Biochemist: The target is a nucleotidyltransferase domain-containing protein from Azospirillaceae: MSWAPDHLPPVTVAARARRREAVVASLREALAHRRPAGVREVVLFGSWARGTFDGRSDIDLLVVTDDDGIAFDVRGLPDAERIDAVVIPAARLAGFLANGHTFYRTAVADGVRIYPSAPHLRGPV

The starting nanobody, numbered sequentially along its chain, is: QVQLQESGGGLVQPGGSLRLSCAASGSISSKTFLGWYRQPPGKQREWVATIINEDMLLYADSVKGRFAISRDNAKNTVYLQMNDLKPEDTAVYYCNAVNLITSSWGQGTQVTVSS

Structure prediction before any mutation:
């Protein structure tokens, strides 16, 4: 069992950082290729975003969609078996953030955007 | 608590432009989420746009491609550039600032799009 991140040695911390970087890069590439329909943004959050994950940690994705009923299929993505996707329309996310919903505020505050991969020079259309 | 004040509203003809500003009276950190909402006459308040950080901008479908949200952390100000305005954009526009603990709302600025 490997669950004590607070006292991990420096070499284990460095290996975890490299693993995180590799997983993030692979997910960014796969999503950039897939361009999932109706998906505005995908944000990595939780322990993988913070770098505190262990071998049992899910890869938490917040999937922001155009509307209700948009599906997000994790199959074929790198490390798909560990992905836990929370799918939410943009308007609903904005409402939860405004109304003080702790889960969504924390996820967004810790989050690392992985789709789209290029920074916005103007607001999205 | 952050106090927010909107400005820049007014009367404009269809197809025109306005730039709304929202000044905060306290510090806005890079972790503060900023948004714009509007309340059309006789309707409930509806979401317009949210800026979480420079990489995460969200827009309601009705304004995508016409409105642009931005922020200036040094000036504690969030902006909404509104282009190609339509009569349906007529509303009181409110800004909203959210951190992990609190949510603050401005008092609103009127935007009227009419010939």
């Amino acid at each position: 069992m490997s669950w004590a991140p607070d006292h991990l040695p420096p070499v284990t911390v460095a290996a975890r950082a490299r693993r995180r970087e590799a997983v993030v890069a692979s997910l960014r590439e796969a999503l950039a290729h897939r361009r999932p329909a109706g998906v505005r943004e995908v944000v990595l959050f939780g322990s993988w975003a913070r770098g505190t994950f262990d071998g049992r940690s899910d890869i938490d994705l917040l999937v922001v969609t155009d509307d209700d009923g948009i599906a997000f299929d994790v199959r074929g993505l790198p490390d798909a078996e560990r992905i836990d996707a929370v799918v939410i329309p943009a308007a609903r996310l904005a409402g939860f953030l405004a109304n003080g919903h702790t889960f969504y505020r924390t996820a967004v505050a810790d989050g690392v955007r992985i789709y789209p991969s290029a920074p916005h020079l103007r607001g999205p259309v | 608590q952050v106090q927010l004040q909107e400005s820049g509203g007014g009367l404009v003809q269809p197809g025109g432009s306005l730039r709304l500003s929202c000044a905060a009276s306290g510090s806005i950190s890079s972790k503060t989420f900023l948004g714009w909402y509007r309340q059309p006459p006789g309707k409930q308040r509806e979401w317009v746009a949210t800026i979480i950080n420079e990489d995460m901008l969200l827009y309601a479908d009705s304004v995508k491609g016409r409105f642009a949200i931005s922020r200036d952390n040094a000036k504690n100000t969030v902006y909404l550039q509104m282009n190609d305005l339509k009569p349906e954009d007529t509303a009181v526009y409110y800004c909203n600032a959210v951190n992990l603990i609190t949510s603050s709302w401005g008092q609103g600025t009127q935007v009227t799009v009419s010939s």

Structural biologist: Every structure and outcome here is a computer prediction, with nothing measured in the lab.

Biochemist: The binder's F33, in CDR1, rests against the target's L97, R105, V108 and A109. Does F33L bind more tightly than the starting design?

Structural biologist: No, it is predicted to bind far less tightly, and no reliable complex emerges. Leucine's branched shape may sit badly against this helical patch.

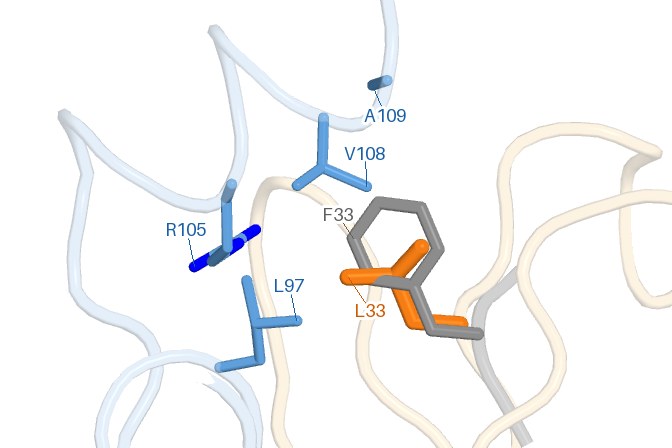
F33L beside target L97, R105, V108 and A109, with the old side chain gray, the new one orange and target residues blue. Here and below, any dashes link polar atoms that lie close in one sampled model; a bond that most other predictions lack is treated as absent in the text.

Biochemist: I52 in CDR2 lies against the target's L97 and V108. Does I52F tend to improve or spoil binding?

Structural biologist: It spoils predicted binding badly, leaving the nanobody without a convincing placement. The ring is probably too bulky for the space isoleucine fills.

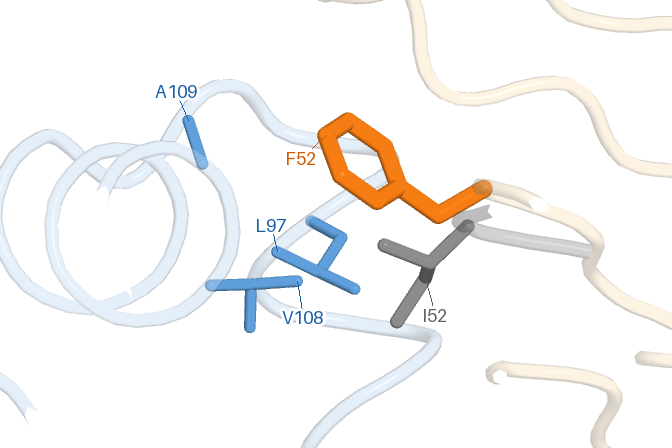
I52F with target L97, V108 and A109.

Biochemist: In CDR2, D55 hydrogen-bonds through its backbone to target R113, and L58 grazes target E41, V64 and L93. Is D55N with L58I likely to gain or lose affinity?

Structural biologist: It is expected to lose a great deal, with no dependable binding arrangement. Removing a negative charge near arginine could hurt, as could reshaping the leucine.

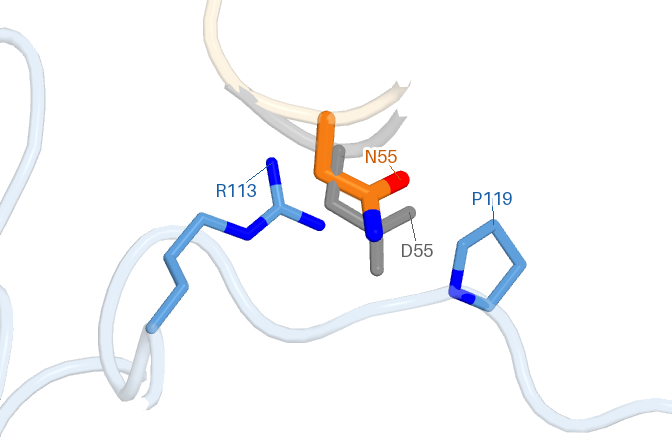
D55N with target R113 and P119.

Biochemist: The binder's N99, in CDR3, makes a backbone hydrogen bond to target R105. How would you characterise N99W?

Structural biologist: Strongly unfavourable in the prediction, which cannot settle on a complex. Tryptophan's bulk may disturb the loop that presents that backbone.

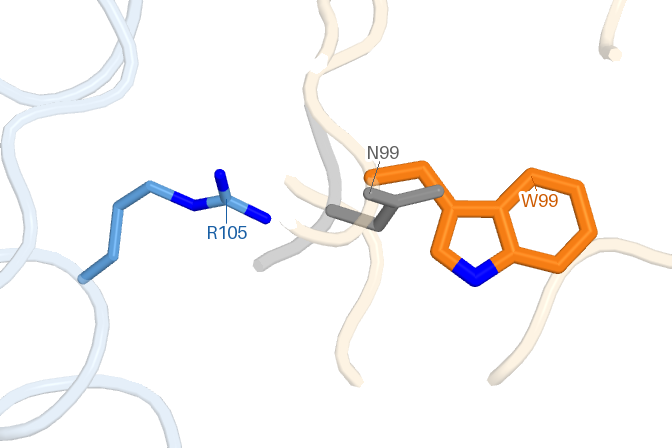
N99W with target R105.

Biochemist: In CDR2, L57 brushes target E41 and H120, while Y59's backbone bonds to target R40. Does L57I with Y59L bind more tightly than the best design so far?

Structural biologist: No, about as tightly by prediction, so neither is kept. I57 still brushes E41, and L59 retains the R40 bond, which presumably needs no particular side chain.

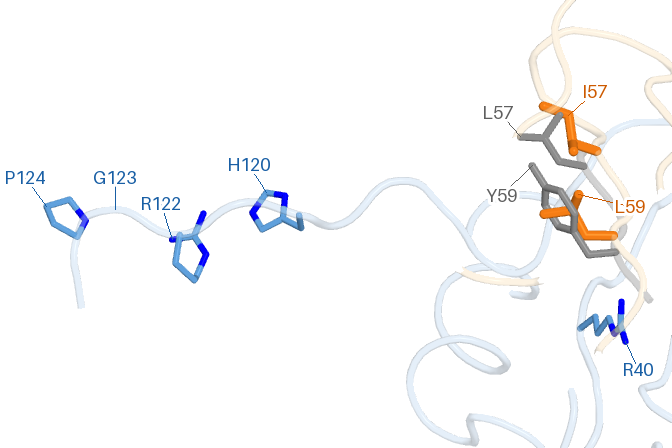
Y59L and L57I with target R40, H120, R122, G123 and P124.

Biochemist: Does L57I paired with I52P, at the position touching target L97 and V108, improve or spoil binding?

Structural biologist: It greatly spoils predicted binding, and no trustworthy complex forms. L57I was tolerated in the previous design, so suspicion falls on proline, which constrains the backbone.

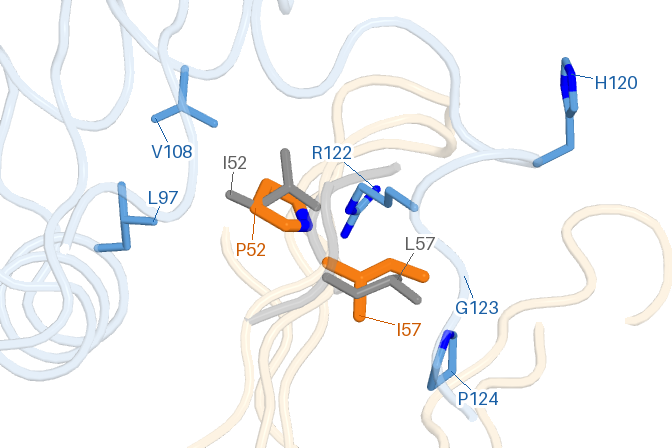
I52P and L57I with target L97, V108, H120, R122, G123 and P124.

Biochemist: Next, F33K replaces the ring on the helical patch, and T102Q changes a CDR3 residue that skims target R105. Is affinity likely to rise or fall?

Structural biologist: It is predicted to fall sharply, with the docking left uncertain. Lysine would put positive charge near R105 and hydrophobic side chains, though glutamine may contribute.

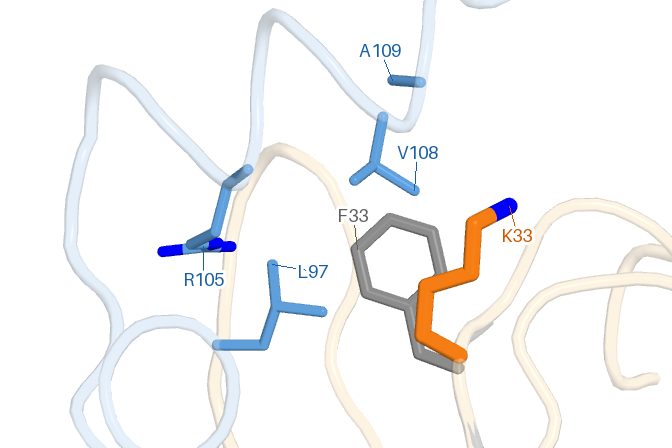
F33K with target L97, R105, V108 and A109.

Biochemist: What is the effect of L58P alone, where leucine lightly meets target E41, V64 and L93?

Structural biologist: Very unfavourable for modelled binding, with no credible complex. Proline may distort the stretch leading to the binder's backbone bond with target R40.

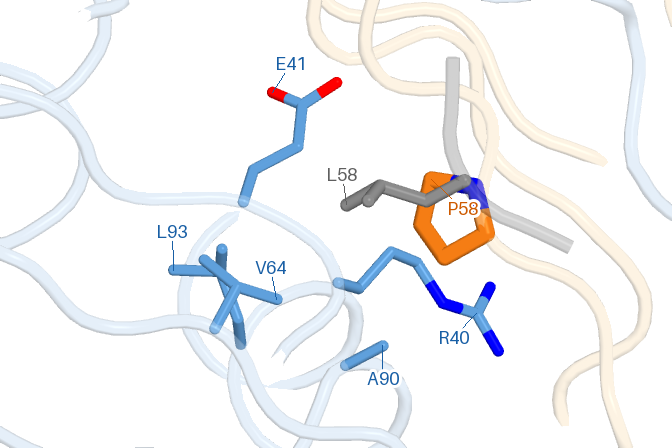
L58P with target R40, E41, V64, A90 and L93.

Biochemist: N96, at the start of CDR3, only just reaches target A98. Does N96E bind more tightly?

Structural biologist: No, far less tightly in the prediction, which finds no stable placement. So slight a contact doesn't explain that, although burying a charge could be costly.

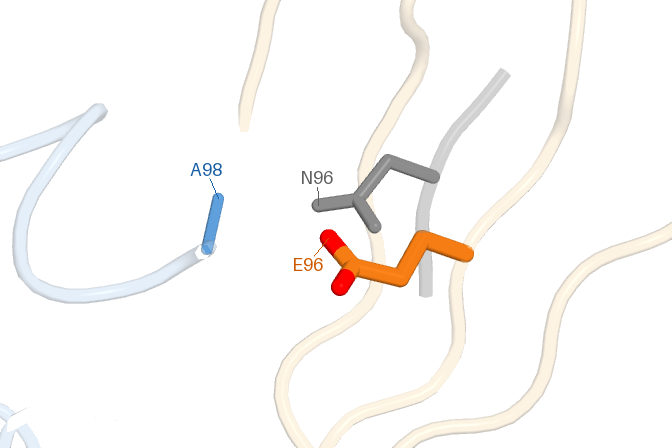
N96E with target A98.

Biochemist: F33Y adds a hydroxyl at the helical patch, and L100V shortens a CDR3 side chain lying along target R105. Do they improve or spoil binding?

Structural biologist: They spoil it severely in the model, leaving no reliable interface. The hydroxyl may crowd the patch, or valine may cover R105 poorly.

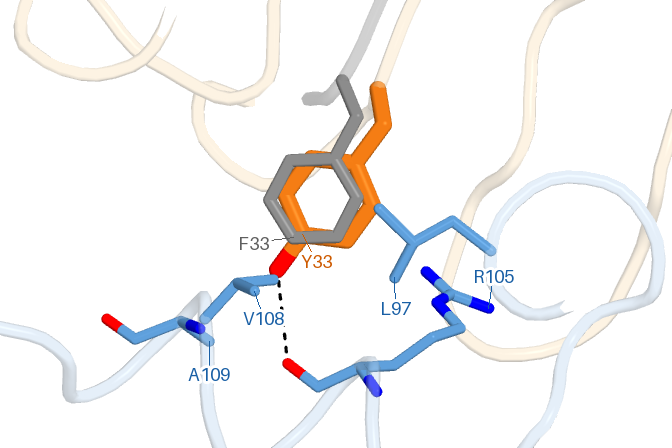
F33Y with target L97, R105, V108 and A109.

Biochemist: T32 in CDR1 has no consistent contact with the target. Is T32N likely to gain or lose affinity?

Structural biologist: It is predicted to gain, and becomes the best design so far. N32 settles against target A109, while the binder's V98 loses contact with target L97. Asparagine's slightly longer reach may be what helps.

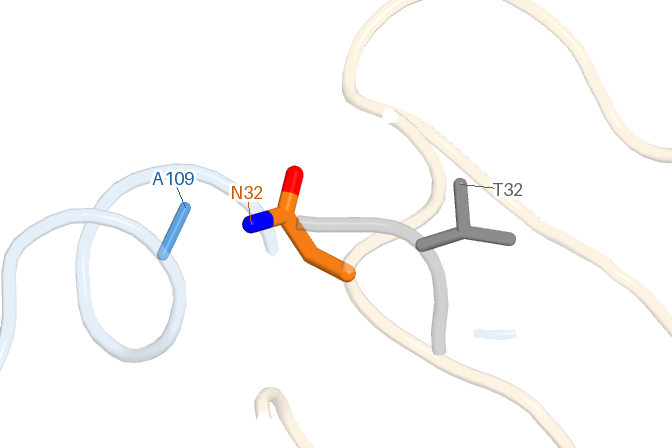
T32N with target A109.

Biochemist: On that background come L100I, T102G and S103H in CDR3. L100 leans on target R105 and bonds to it through the backbone, T102 skims it, and S103 hydrogen-bonds to target A98's backbone. What is their effect?

Structural biologist: Highly unfavourable for predicted binding, with no believable complex. Losing serine's hydroxyl or loosening the loop with glycine might be responsible, but the three cannot be separated.

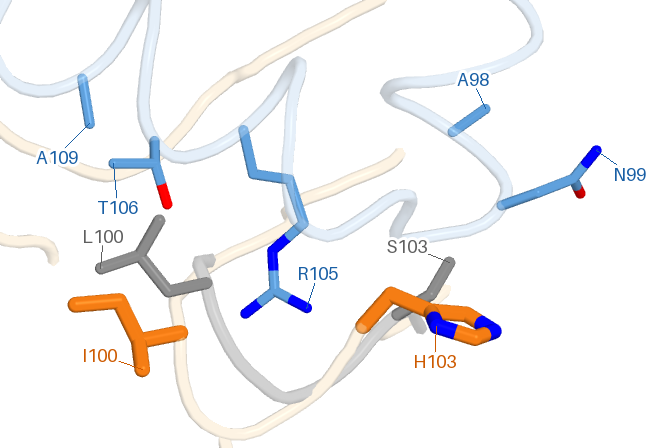
L100I and S103H with target A98, N99, R105, T106 and A109.

Biochemist: Now I52P, D55E and T102S, where the old residues respectively touch target L97 and V108, bond to target R113, and skim target R105. Is binding tighter than with T32N alone?

Structural biologist: No, it is predicted to be weaker. P52 and S102 keep the old contacts, and E55 adds a bond to R113's backbone. The binder's N53 also bonds to target G111, and its M56 meets target V108. These contacts don't explain the loss, though proline could strain CDR2.

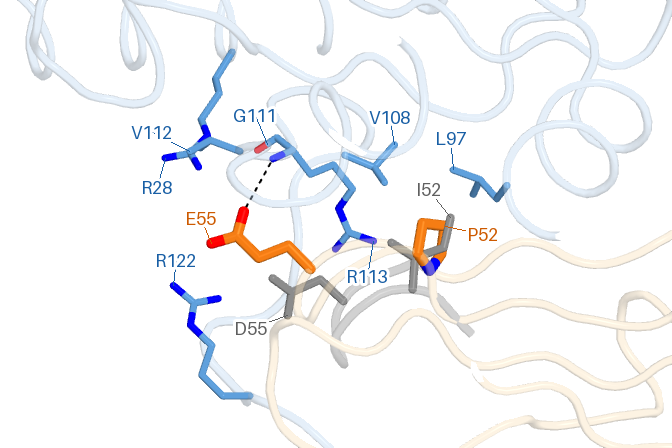
D55E and I52P with target R28, L97, V108, G111, V112, R113 and R122.

Biochemist: In CDR2, N53 hydrogen-bonds to target V108's backbone, and Y59's backbone holds target R40. Do N53K and Y59G improve or spoil binding?

Structural biologist: They improve predicted binding, and both are carried forward. K53 bonds to the backbones of V108 and G111, and G59 keeps the R40 bond. The binder's framework residues K64 and F67 now engage target V125. Lysine plausibly suits the exposed carbonyls at the helix end, while removing tyrosine may make room for the target's tail. Either could account for the gain.

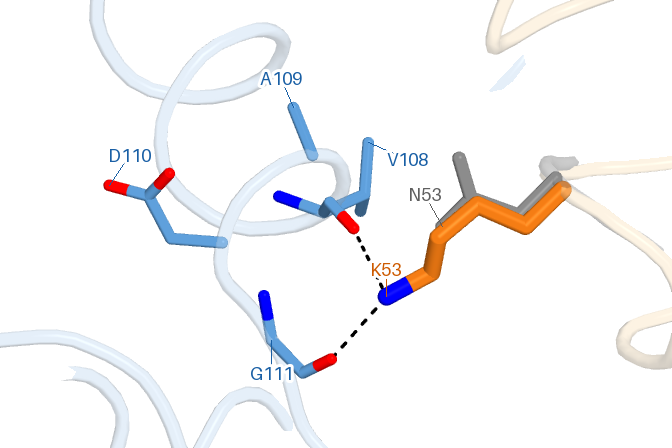
N53K with target V108, A109, D110 and G111.

Biochemist: D55 now forms a salt bridge with target R113, and V98 in CDR3 sits against target L97 and R105. Is D55S with V98I likely to gain or lose affinity?

Structural biologist: A large loss is expected. S55 merely grazes R113 and the nearby tail, and I98 keeps only R105. The binder's G65 gains a backbone bond to target V125, but its Y37, I52 and K53 lose contacts with target A94, L97 and V108 respectively. The missing salt bridge may matter, and isoleucine may push the helices away.

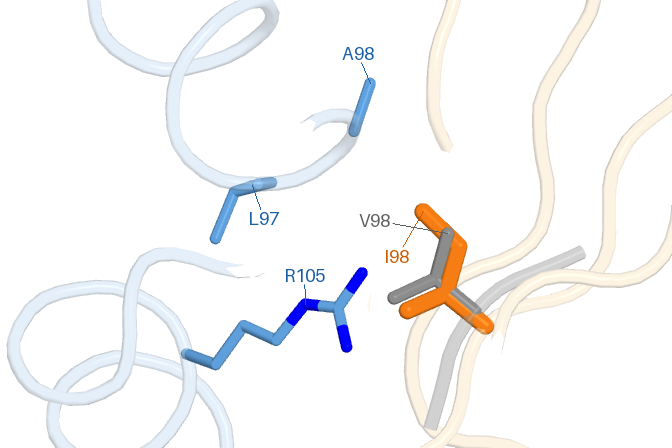
V98I with target L97, A98 and R105.

Biochemist: How would you characterise K31F, F33A and I101N together? K31 in CDR1 has no lasting target contact, F33 covers target L97, R105, V108 and A109, and I101 in CDR3 brushes target R105.

Structural biologist: Strongly favourable for predicted binding, giving a new best design so far. F31 makes no lasting contact, A33 only grazes L97, and N101 still brushes R105. Elsewhere, the binder's N32 regains target A109 and its D55 meets target P119. A small residue at 33 may let the surfaces settle together, but the contacts hardly explain so large a gain, and no mutation can be credited alone.

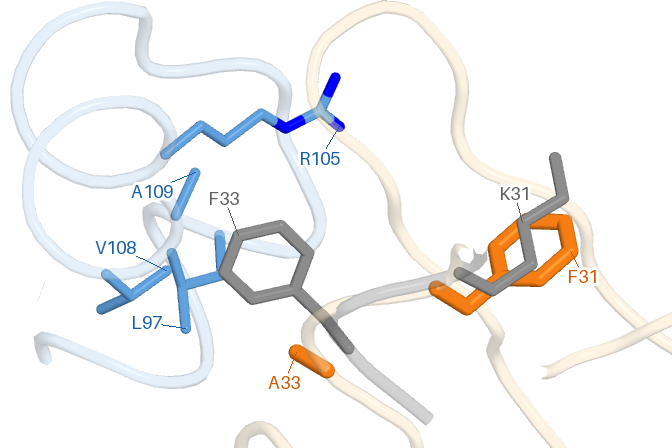
F33A and K31F with target L97, R105, V108 and A109.

Biochemist: In this design, L57 rests on target H120 and L121, L58 on target R40, V64 and A90, and L100 still holds target R105. Does adding L57N, L58T and L100I make binding tighter?

Structural biologist: No, the prediction is far weaker. N57 only skims R122 and V125, and T58 trades its packing for a hydrogen bond to R40. I100 touches R105 and T106 but loses the backbone bond, while the binder's K53 gains contact with target V108. The polar replacements probably give up useful hydrophobic burial.

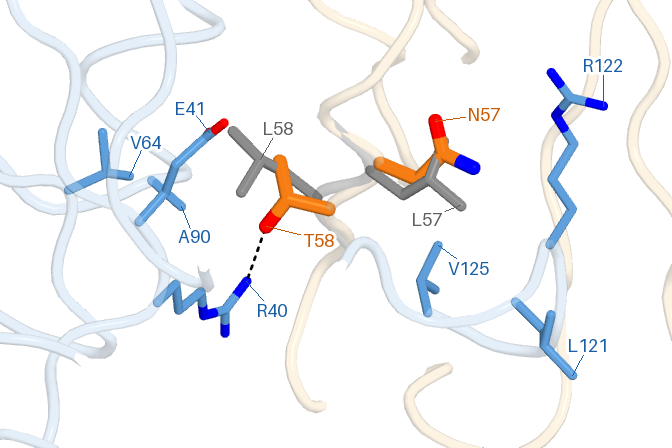
L58T and L57N with target R40, E41, V64, A90, L121, R122 and V125.

Biochemist: D55 pairs with target R113 and touches target P119, while L58 sits among target R40, V64 and A90. Do D55E and L58F improve or spoil binding?

Structural biologist: They weaken predicted binding. E55 bonds to R113's backbone but loses the salt bridge and P119, and F58 shifts from R40 to E41, keeping V64 and A90. The binder's M56 and W105 pick up target R113 and A98 respectively. Both replacements may be too large for the original fit.

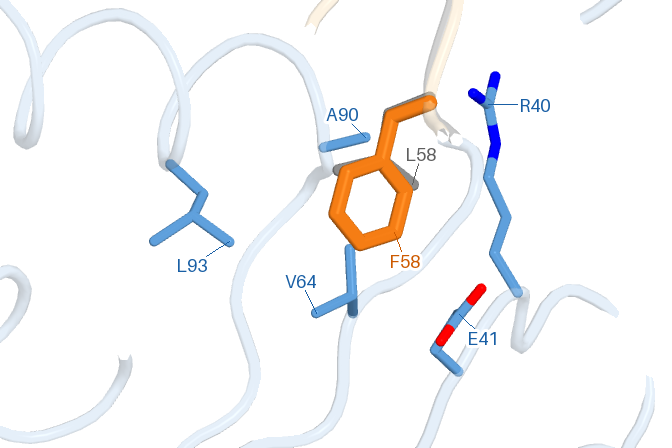
L58F with target R40, E41, V64, A90 and L93.

Biochemist: Which design comes out best overall?

Structural biologist: The one carrying K31F, T32N, F33A, N53K, Y59G and I101N, which has a confidently modelled interface and is predicted to bind far better than the start: QVQLQESGGGLVQPGGSLRLSCAASGSISSFNALGWYRQPPGKQREWVATIIKEDMLLGADSVKGRFAISRDNAKNTVYLQMNDLKPEDTAVYYCNAVNLNTSSWGQGTQVTVSS

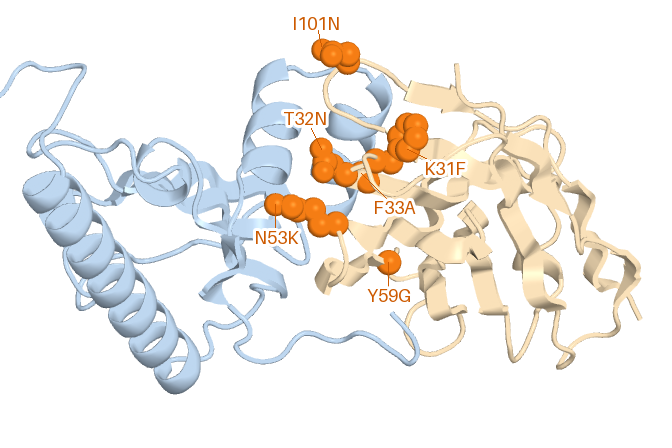
The final complex, with the target pale blue, the binder pale orange and side chains that differ from the start as orange spheres.

Biochemist: What does this target want from a binder?

Structural biologist: The predictions favour close hydrophobic cover of its helices, with the binder's W47 against A90, A91 and A94, I52 against L97 and V108, and V98 and L100 along R105. Polar groups complete that face: the binder's Y37 and S103 bond to the backbone of target A94 and A98, and its K53 reaches the backbone around target V108 to G111. Asparagine at binder position 32, beside target A109, is the only gain isolated by a single mutation.

Along the target's strands and tail, they favour acidic partners for the arginines, with binder D55 facing R113 and D61 facing R40, and hydrophobic side chains at binder positions 56 to 58. Position 59 contributes through its backbone, and framework backbone at G65 and F67 pairs with target V125.

They disfavour phenylalanine at binder position 52, proline at 58, glutamate at 96 and tryptophan at 99. Every design changing I52, D55, L58 or L100 fares worse, though mostly alongside other mutations. Position 33 appears to depend on context: designs with leucine, lysine or tyrosine fare badly on the starting background, yet the best design has alanine there.